Substitutions in a minibinder against Gemmataceae FliJ

The site on the flagellar protein FliJ from Gemmataceae posed a problem of mixed chemistry. Its largely helical surface placed leucines and valine among arginines, lysine and glutamates, so a binder had to cover nonpolar side chains while accommodating charges of both signs.

The target sequence was: MKRFEFPLERLLRVKRQLERIAELELQRAQEATERARAHLQSLRDQLDSLSDKISASVGRVMAPQQWATASGMAERVGQSIQASEREVLTAEQRVLAAAQERTQLATEVEALSTLRRQQADKWQQEVQKHNQNQLDEMVQQRWQAAQGAPAVALYEAEHAA

The starting design, an 89-residue helical minibinder, was: MSDEEQRRFVRRVVRRDLRALRRQVAGAESPQELLAIANPMANRVIQIYEAVTDPEAREVLEDFGELLSAIEADAMAEIAAREARDDGD

In silico complex, binder last:
């Protein structure tokens, strides 16, 4: 009993595994981007909070040291925001690259899967032709045997003494 | 393309790729590099396999494809093993 064998089956299996790895890498890149965006938002919230505190102090006497301290903190948070903005852009670029690689592998898997399906269809058609030919041969033989058996029985009955 | 032209073409391409494969694998320093070497050659095998009809030409491609798939499978197993060691720390 012969079964369908795809000559590139191992290659298809490996490509499916590569596609799965690429999907996981895309997910990891997306998660890293979400973390980077959350960090950036946290820094922006810190700057907003600091700005609110400075605004609430307008109309009150602040010591020069208090203004210098607030200005220095705002500058440091602003520098952290700029660095975090670059990190988000870098993370987003990694998502795009991972998505492109995943799409390319998905295309390769689909092409090979289509080839496999085409060969399986051709194989199935050859099996169907073989099975129908065998069935036709068995029906022909049974029909011939049935035709011969009654004729022989009739002949024997006619010549029984 | 005649069946003999298909066989000559496939043998030429596979010999060139096999020579390059041996050279590049010898210099590879990571399983990721092994995948980067083998994957384009595997894609070329698939493209040519779809275009040719000669059984001998296809058999050459099938044999080369099996070699490439073994290299890729081993590389993926090594990546997984290294990730398991790193996650354990």
């Amino acid at each position: 009993m012969k079964r369908f064998e795809f000559p590139l089956e191992r290659l298809l299996r490996v490509k499916r595994q590569l596609e799965r790895i690429a999907e996981l890498e895309l997910q990891r890149a997306q998660e890293a981007t979400e973390r980077a965006r959350a960090h950036l938002q946290s820094l922006r919230d810190q700057l907003d909070s600091l700005s609110d505190k400075i605004s609430a102090s307008v109309g009150r006497v602040m010591a020069p040291q208090q203004w210098a301290t607030a200005s220095g903190m705002a500058e440091r948070v602003g520098q952290s925001i700029q660095a975090s903005e670059r990190e988000v852009l870098t993370a987003e670029q990694r998502v795009l690259a991972a998505a492109q690689e995943r799409t390319q592998l998905a295309t390769e898997v689909e092409a090979l899967s289509t080839l496999r399906r085409q060969q399986a269809d051709k194989w199935q058609q050859e099996v169907q032709k073989h099975n129908q030919n065998q069935l036709d041969e068995m029906v022909q033989q049974r029909w011939q045997a049935a035709q011969g058996a009654p004729a022989v029985a009739l002949y024997e009955a006619e010549h029984a003494a | 393309m005649s069946d003999e032209e298909q066989r000559r073409f496939v043998r030429r391409v596979v010999r060139r790729d096999l020579r390059a494969l041996r050279r590049q694998v010898a210099g590879a320093e990571s399983p990721q590099e092994l995948l980067a070497i083998a994957n384009p050659m595997a894609n070329r095998v698939i493209q040519i396999y779809e275009a040719v009809t000669d059984p001998e030409a296809r058999e050459v491609l099938e044999d080369f494809g099996e070699l490439l798939s073994a290299i890729e499978a081993d590389a993926m197993a090594e990546i997984a093993a290294r990730e398991a060691r790193d996650d354990g720390d």

All structures and outcomes here were computed, with each variant judged on its predicted interface and none measured in an experiment. Each variant was made from the running best, initially the starting design, and compared with it.

The first variant, A73E, was a far better predicted binder. The starting design could not be placed reliably on FliJ, whereas Glu73, on binder helix 3, formed a salt bridge with target Arg10 and lay against Val14. Glutamate plausibly suited this spot because it offered a carboxylate to the arginine and methylene groups to the valine. This variant became the running best.

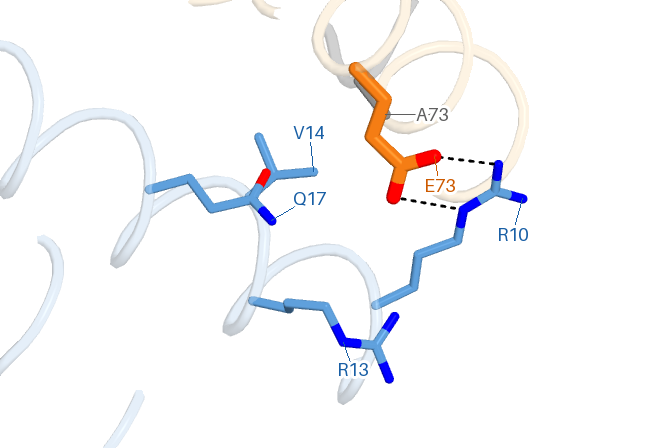
A73E is shown with target Arg10, Arg13, Val14 and Gln17, with the old side chain gray, the new one orange and target residues blue. Throughout, dashed lines are the polar contacts of just the one model drawn; the text counts only contacts that most of the models share.

E50Q, on helix 2, left predicted affinity about the same and was not kept. Glutamine rested against target Leu115 as glutamate had, suggesting that the charge mattered little there.

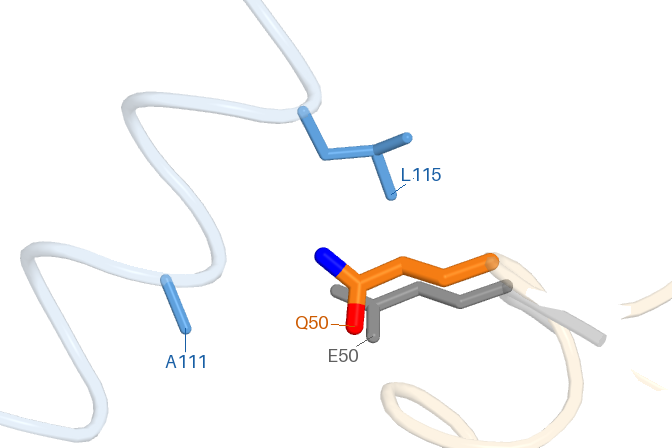
E50Q is shown beside target Ala111 and Leu115.

Combining N43T, Y49L and E50D on helix 2 also made little predicted difference. Thr43 kept the hydrogen bond that Asn43 had made to target Glu108, but not the one to Lys15. Leu49 touched target Leu115 without reaching Leu8 as tyrosine had, and the shorter Asp50 made no stable contact. Elsewhere, binder Glu62 gained contact with target Leu8 while binder Met76 left Ile21. These and other shifts may have balanced out, and the running best stood.

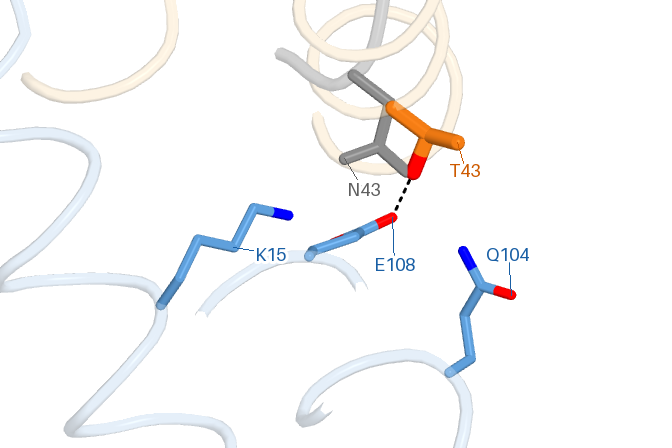
N43T is shown with target Lys15, Gln104 and Glu108.

R58K with E66P, both on helix 3, produced a large predicted loss and left no reliable binding arrangement. Arg58 had only grazed target Gln119, but Glu66 had formed a salt bridge with Arg10. Proline removes that charge and tends to disrupt helices, making it the likelier cause, although it was not tested alone.

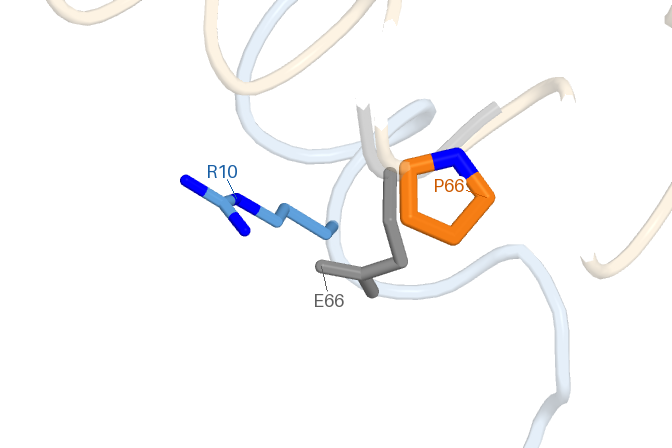
E66P is shown next to target Arg10.

The variant carrying S69Q and M76L was a far poorer predicted binder, and its position on the target was uncertain. In the running best, Ser69 on helix 3 had sat against target Arg10, while Met76 had spanned Val14, Gln17, Leu18 and Ile21. Either a longer side chain at 69 or a branched one at 76 could have disturbed this fit.

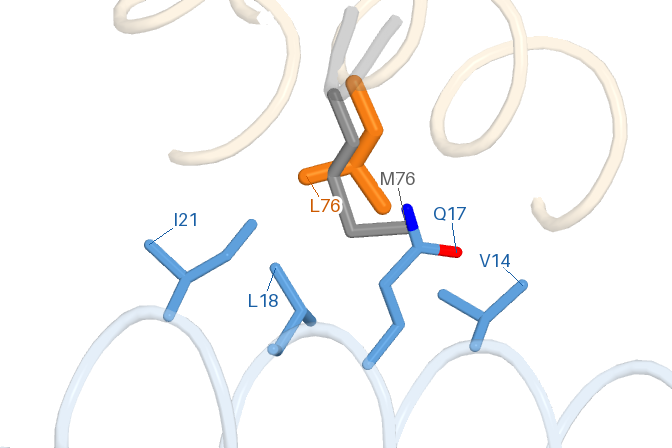
M76L is shown among target Val14, Gln17, Leu18 and Ile21.

With N43W, E66Y and S69Y, predicted affinity fell. Trp43 covered target Thr107, Glu108 and Ala111 but lacked the hydrogen bonds of asparagine. Tyr66 replaced the salt bridge to target Arg10 with a hydrogen bond, and Tyr69 lay across Arg10, Leu11 and Val14. Binder Glu72 gained a salt bridge to Lys15, but Glu73 lost its own to Arg10, along with its Val14 contact. The added aromatic surface apparently did not repay the lost charge pairing at Arg10.

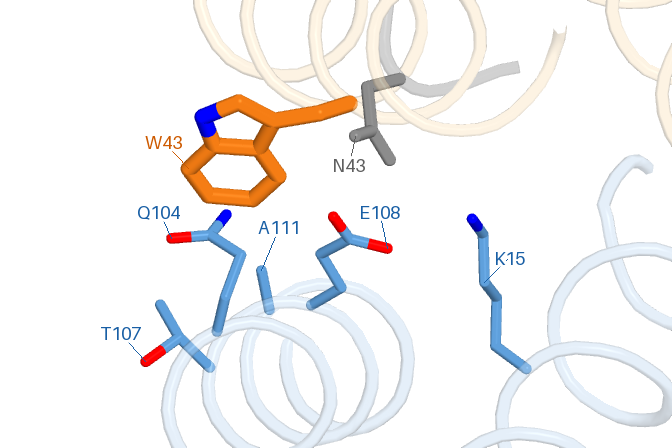
N43W is shown with target Lys15, Gln104, Thr107, Glu108 and Ala111.

M76L alone left predicted affinity essentially unchanged and was not adopted. Leu76 kept contact with target Gln17 and Leu18 but gave up Val14 and Ile21, while binder Ser69 gained a hydrogen bond to the backbone of target Leu11. The tolerance for leucine implicated S69Q, alone or in combination, in the earlier loss.

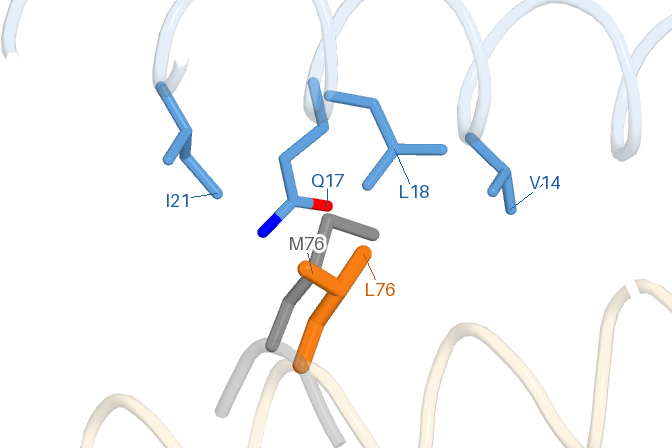
M76L is shown facing target Val14, Gln17, Leu18 and Ile21.

N39K, S69A and M76L together gave a predicted gain. On helix 2, Asn39 had hydrogen-bonded to target Lys15, whereas the longer, positive Lys39 formed a salt bridge with Glu101 and a hydrogen bond with Gln104. The small, nonpolar Ala69 fitted against target Leu11 as well as Arg10, and Leu76 again met Gln17 and Leu18. Binder Tyr49 gained a hydrogen bond to Gln119 and binder Glu72 a salt bridge to Lys15, although Asn43 lost its hydrogen bonds. Since M76L alone had been neutral, the gain probably involved N39K, S69A or both. All three were carried forward.

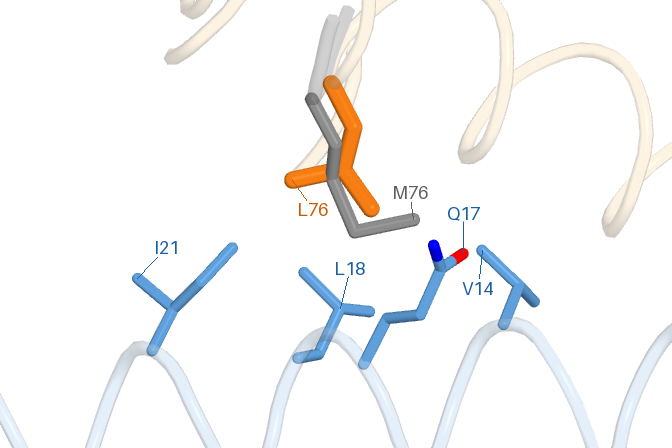
M76L is shown near target Val14, Gln17, Leu18 and Ile21.

D17F, K39E and R58K made a poorer predicted binder. Position 17, on helix 1, had no stable target contact before or after, and Lys58 lost only a marginal one. The charge reversal at 39 exchanged the salt bridge with target Glu101 for one with Lys15 and put a carboxylate near Glu108. Binder Glu72 also lost its pairing with Lys15. Repulsion from Glu108 and competition for the lysine were thus plausible causes.

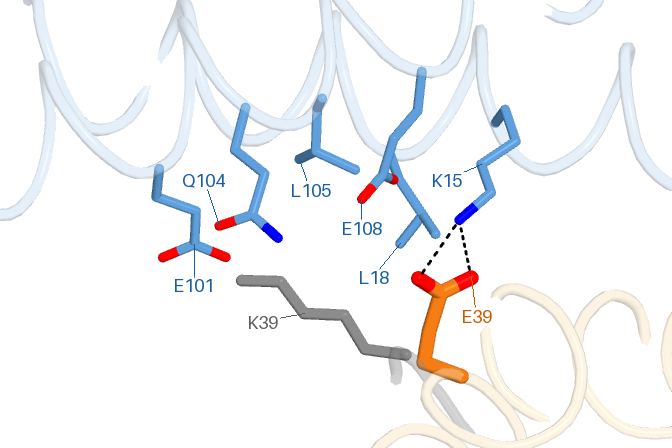
K39E is shown with target Lys15, Leu18, Glu101, Gln104 and Glu108.

Predicted affinity fell sharply with E73W and L76F, and no dependable complex emerged. Glu73 had paired with target Arg10, and Leu76 had rested on Gln17 and Leu18. Losing the carboxylate fitted the earlier effect of A73E, although bulky rings on neighboring helical turns may also have crowded the interface.

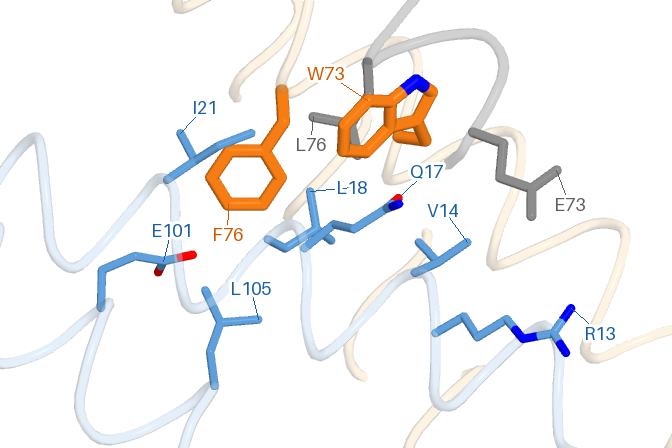
E73W and L76F are shown with target Arg13, Val14, Gln17, Leu18, Ile21, Glu101 and Leu105.

With N43S and A70R, predicted affinity rose. Asn43 had only brushed target Glu108 in the running best, whereas the serine hydroxyl hydrogen-bonded to it. On helix 3, Arg70 lay against target Arg10, which alanine had scarcely reached, despite their like charges. Binder Lys39, Ile46 and Glu62 gained contact with target Leu18, Leu11 and Leu8, respectively, while binder Leu35 and Glu50 lost contacts. The helices may have settled more favorably, but neither substitution could be credited alone. Both entered the running best.

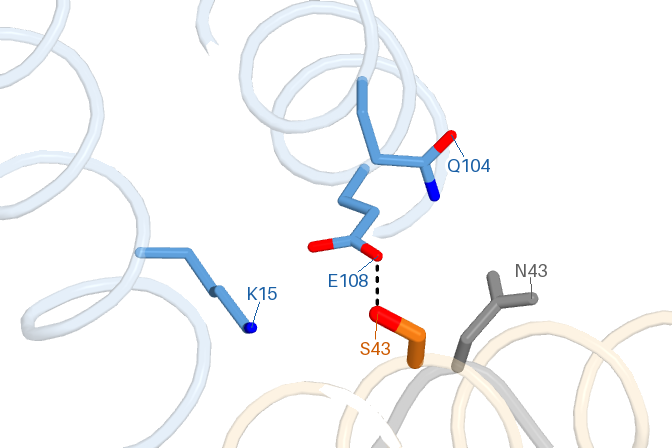
N43S is shown beside target Lys15, Gln104 and Glu108.

S43K with E62M brought a predicted loss. Lys43 touched target Glu108 but, despite its opposite charge, formed no salt bridge to replace the serine hydrogen bond. On helix 3, Met62 kept contact with Pro7 in the target loop but lost Leu8. Either change could have contributed.

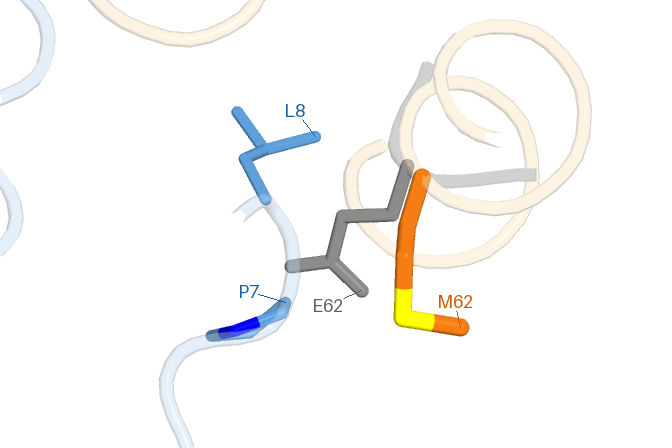
E62M is shown next to target Pro7 and Leu8.

Q47R and A69I yielded a far poorer predicted binder. Neither residue at 47, on helix 2, engaged the target steadily, and Ile69 touched target Arg10 and Leu11 as alanine had. Along helix 3, however, Glu62 lost Leu8, Glu66 lost its packing against Arg10, and Glu72 lost its salt bridge to Lys15. The branched isoleucine may have wedged this helix away from the target.

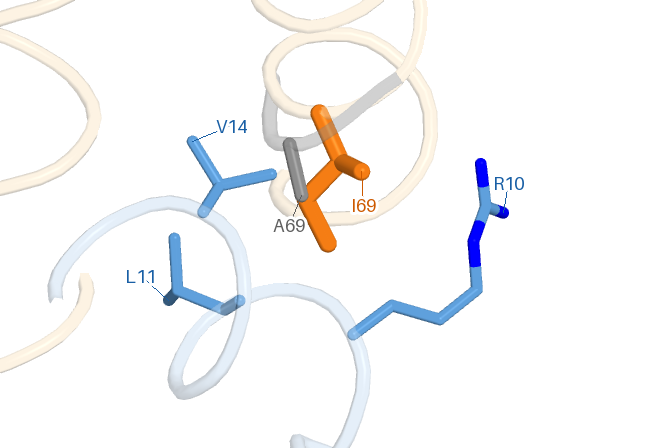
A69I is shown among target Arg10, Leu11 and Val14.

E66Y, A69L and E72Q led to a large predicted loss, with the binder no longer convincingly placed. The variant removed the carboxylates at 66 and 72 that had paired with target Arg10 and Lys15, and it again enlarged position 69. These effects could not be separated.

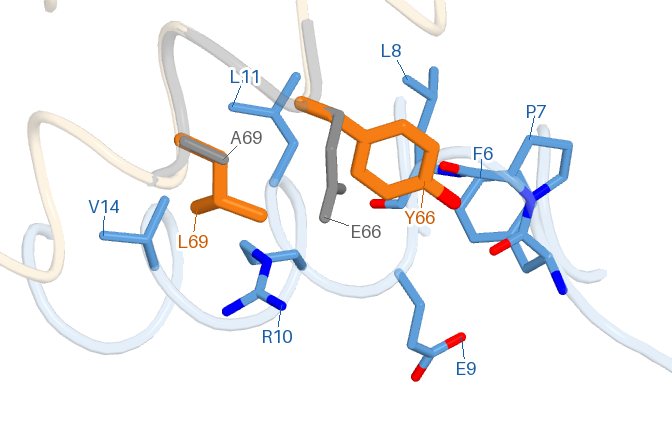
E66Y and A69L are shown near target Phe6 through Leu11 and Val14, with the variant laid onto the earlier design's pose.

For K39F, E62L and E72F, predicted affinity fell steeply, and the binding arrangement was unresolved. Lys39 and Glu72 had formed salt bridges with target Glu101 and Lys15 while also touching Leu18 and Val14, and Glu62 had lain against Pro7 and Leu8. Nonpolar replacements could offer packing but no charge pairing, which may explain the result.

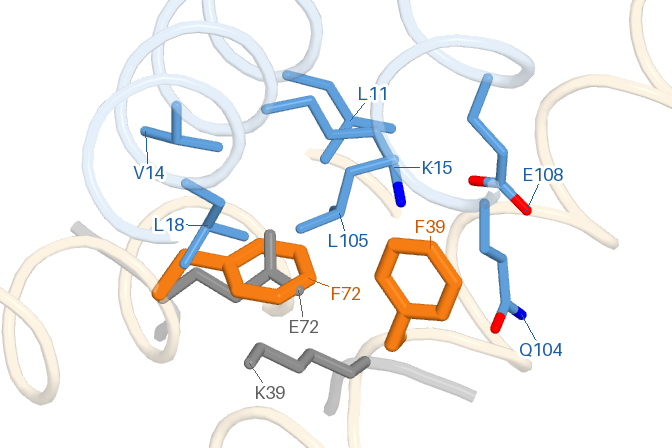
E72F and K39F are shown with target Leu11, Val14, Lys15, Leu18, Gln104, Leu105 and Glu108.

The combination of Y49T, E62W and E72W was a much poorer predicted binder. Thr49 retained target Leu115 but lost Leu8 and the hydrogen bond to Gln119. Trp62 spread over target Pro7, Leu8, Leu115 and Gln119, and Trp72 covered Val14, Lys15 and Leu18 without the former salt bridge. Binder Lys39 and Leu76 also lost contact with Leu18 and Gln17, respectively. Broader coverage again appeared not to compensate for lost polar interactions.

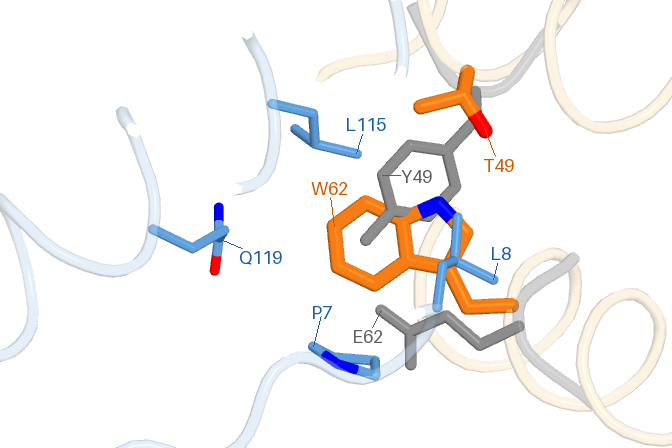
E62W and Y49T are shown with target Pro7, Leu8, Leu115 and Gln119.

S43T, E50Q and R58K left predicted affinity roughly level and were not kept. Threonine preserved the hydrogen bond to target Glu108, Gln50 leaned on Leu115, and Lys58 gave up only glancing contacts with Leu115 and Gln119.

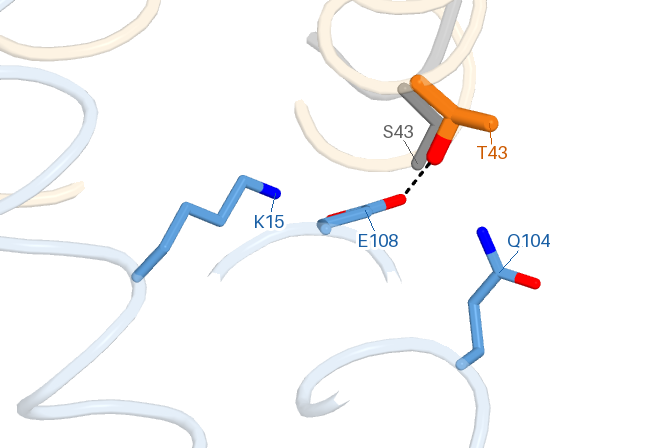
S43T is shown near target Lys15, Gln104 and Glu108.

The best design overall was the variant that added N43S and A70R to A73E, N39K, S69A and M76L. It was a far better predicted binder than the start and had a confidently modelled interface.

Its sequence was: MSDEEQRRFVRRVVRRDLRALRRQVAGAESPQELLAIAKPMASRVIQIYEAVTDPEAREVLEDFGELLARIEEDALAEIAAREARDDGD

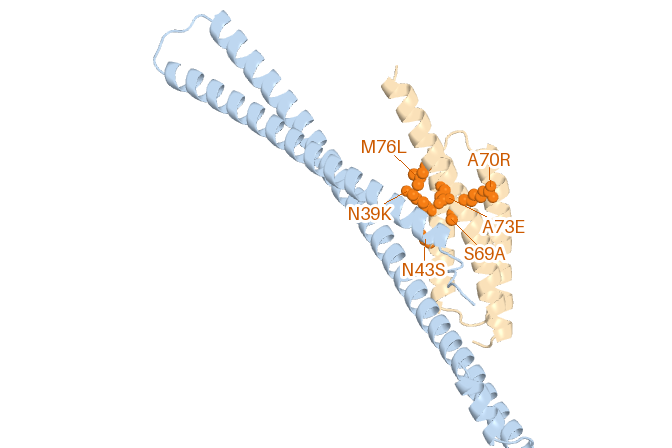
The whole final complex is shown with the target pale blue, the binder pale orange and side chains that differ from the start as orange spheres.

The predictions favored a binder whose helix 3 presented glutamates to the basic residues of FliJ: Glu66 to Arg10, Glu72 to Lys15, and Glu73 to Arg10 and Arg13. Only for Glu73 was the benefit isolated. Among these, the preferred design had a small alanine at 69 and arginine at 70, flanked by Glu62 against the target loop and leucine at 76, where methionine had served about equally. On helix 2, the predictions favored lysine at 39 for target Glu101, a small hydroxyl side chain at 43 for Glu108, isoleucine at 46 against Leu11 and Leu112, and tyrosine at 49 for Leu8, Leu115 and Gln119. Leucine at 49 was tolerated in one combination, as were conservative changes at 50 and 58.

On the evidence of combined substitutions, the predictions disfavored anything larger than serine at 69, proline at 66, an acid at 39, tryptophan or lysine at 43, and the exchange of the interface glutamates on helix 3 for aromatic or other nonpolar residues. They favored side chains that matched the target's charges while also lying against its nonpolar surface.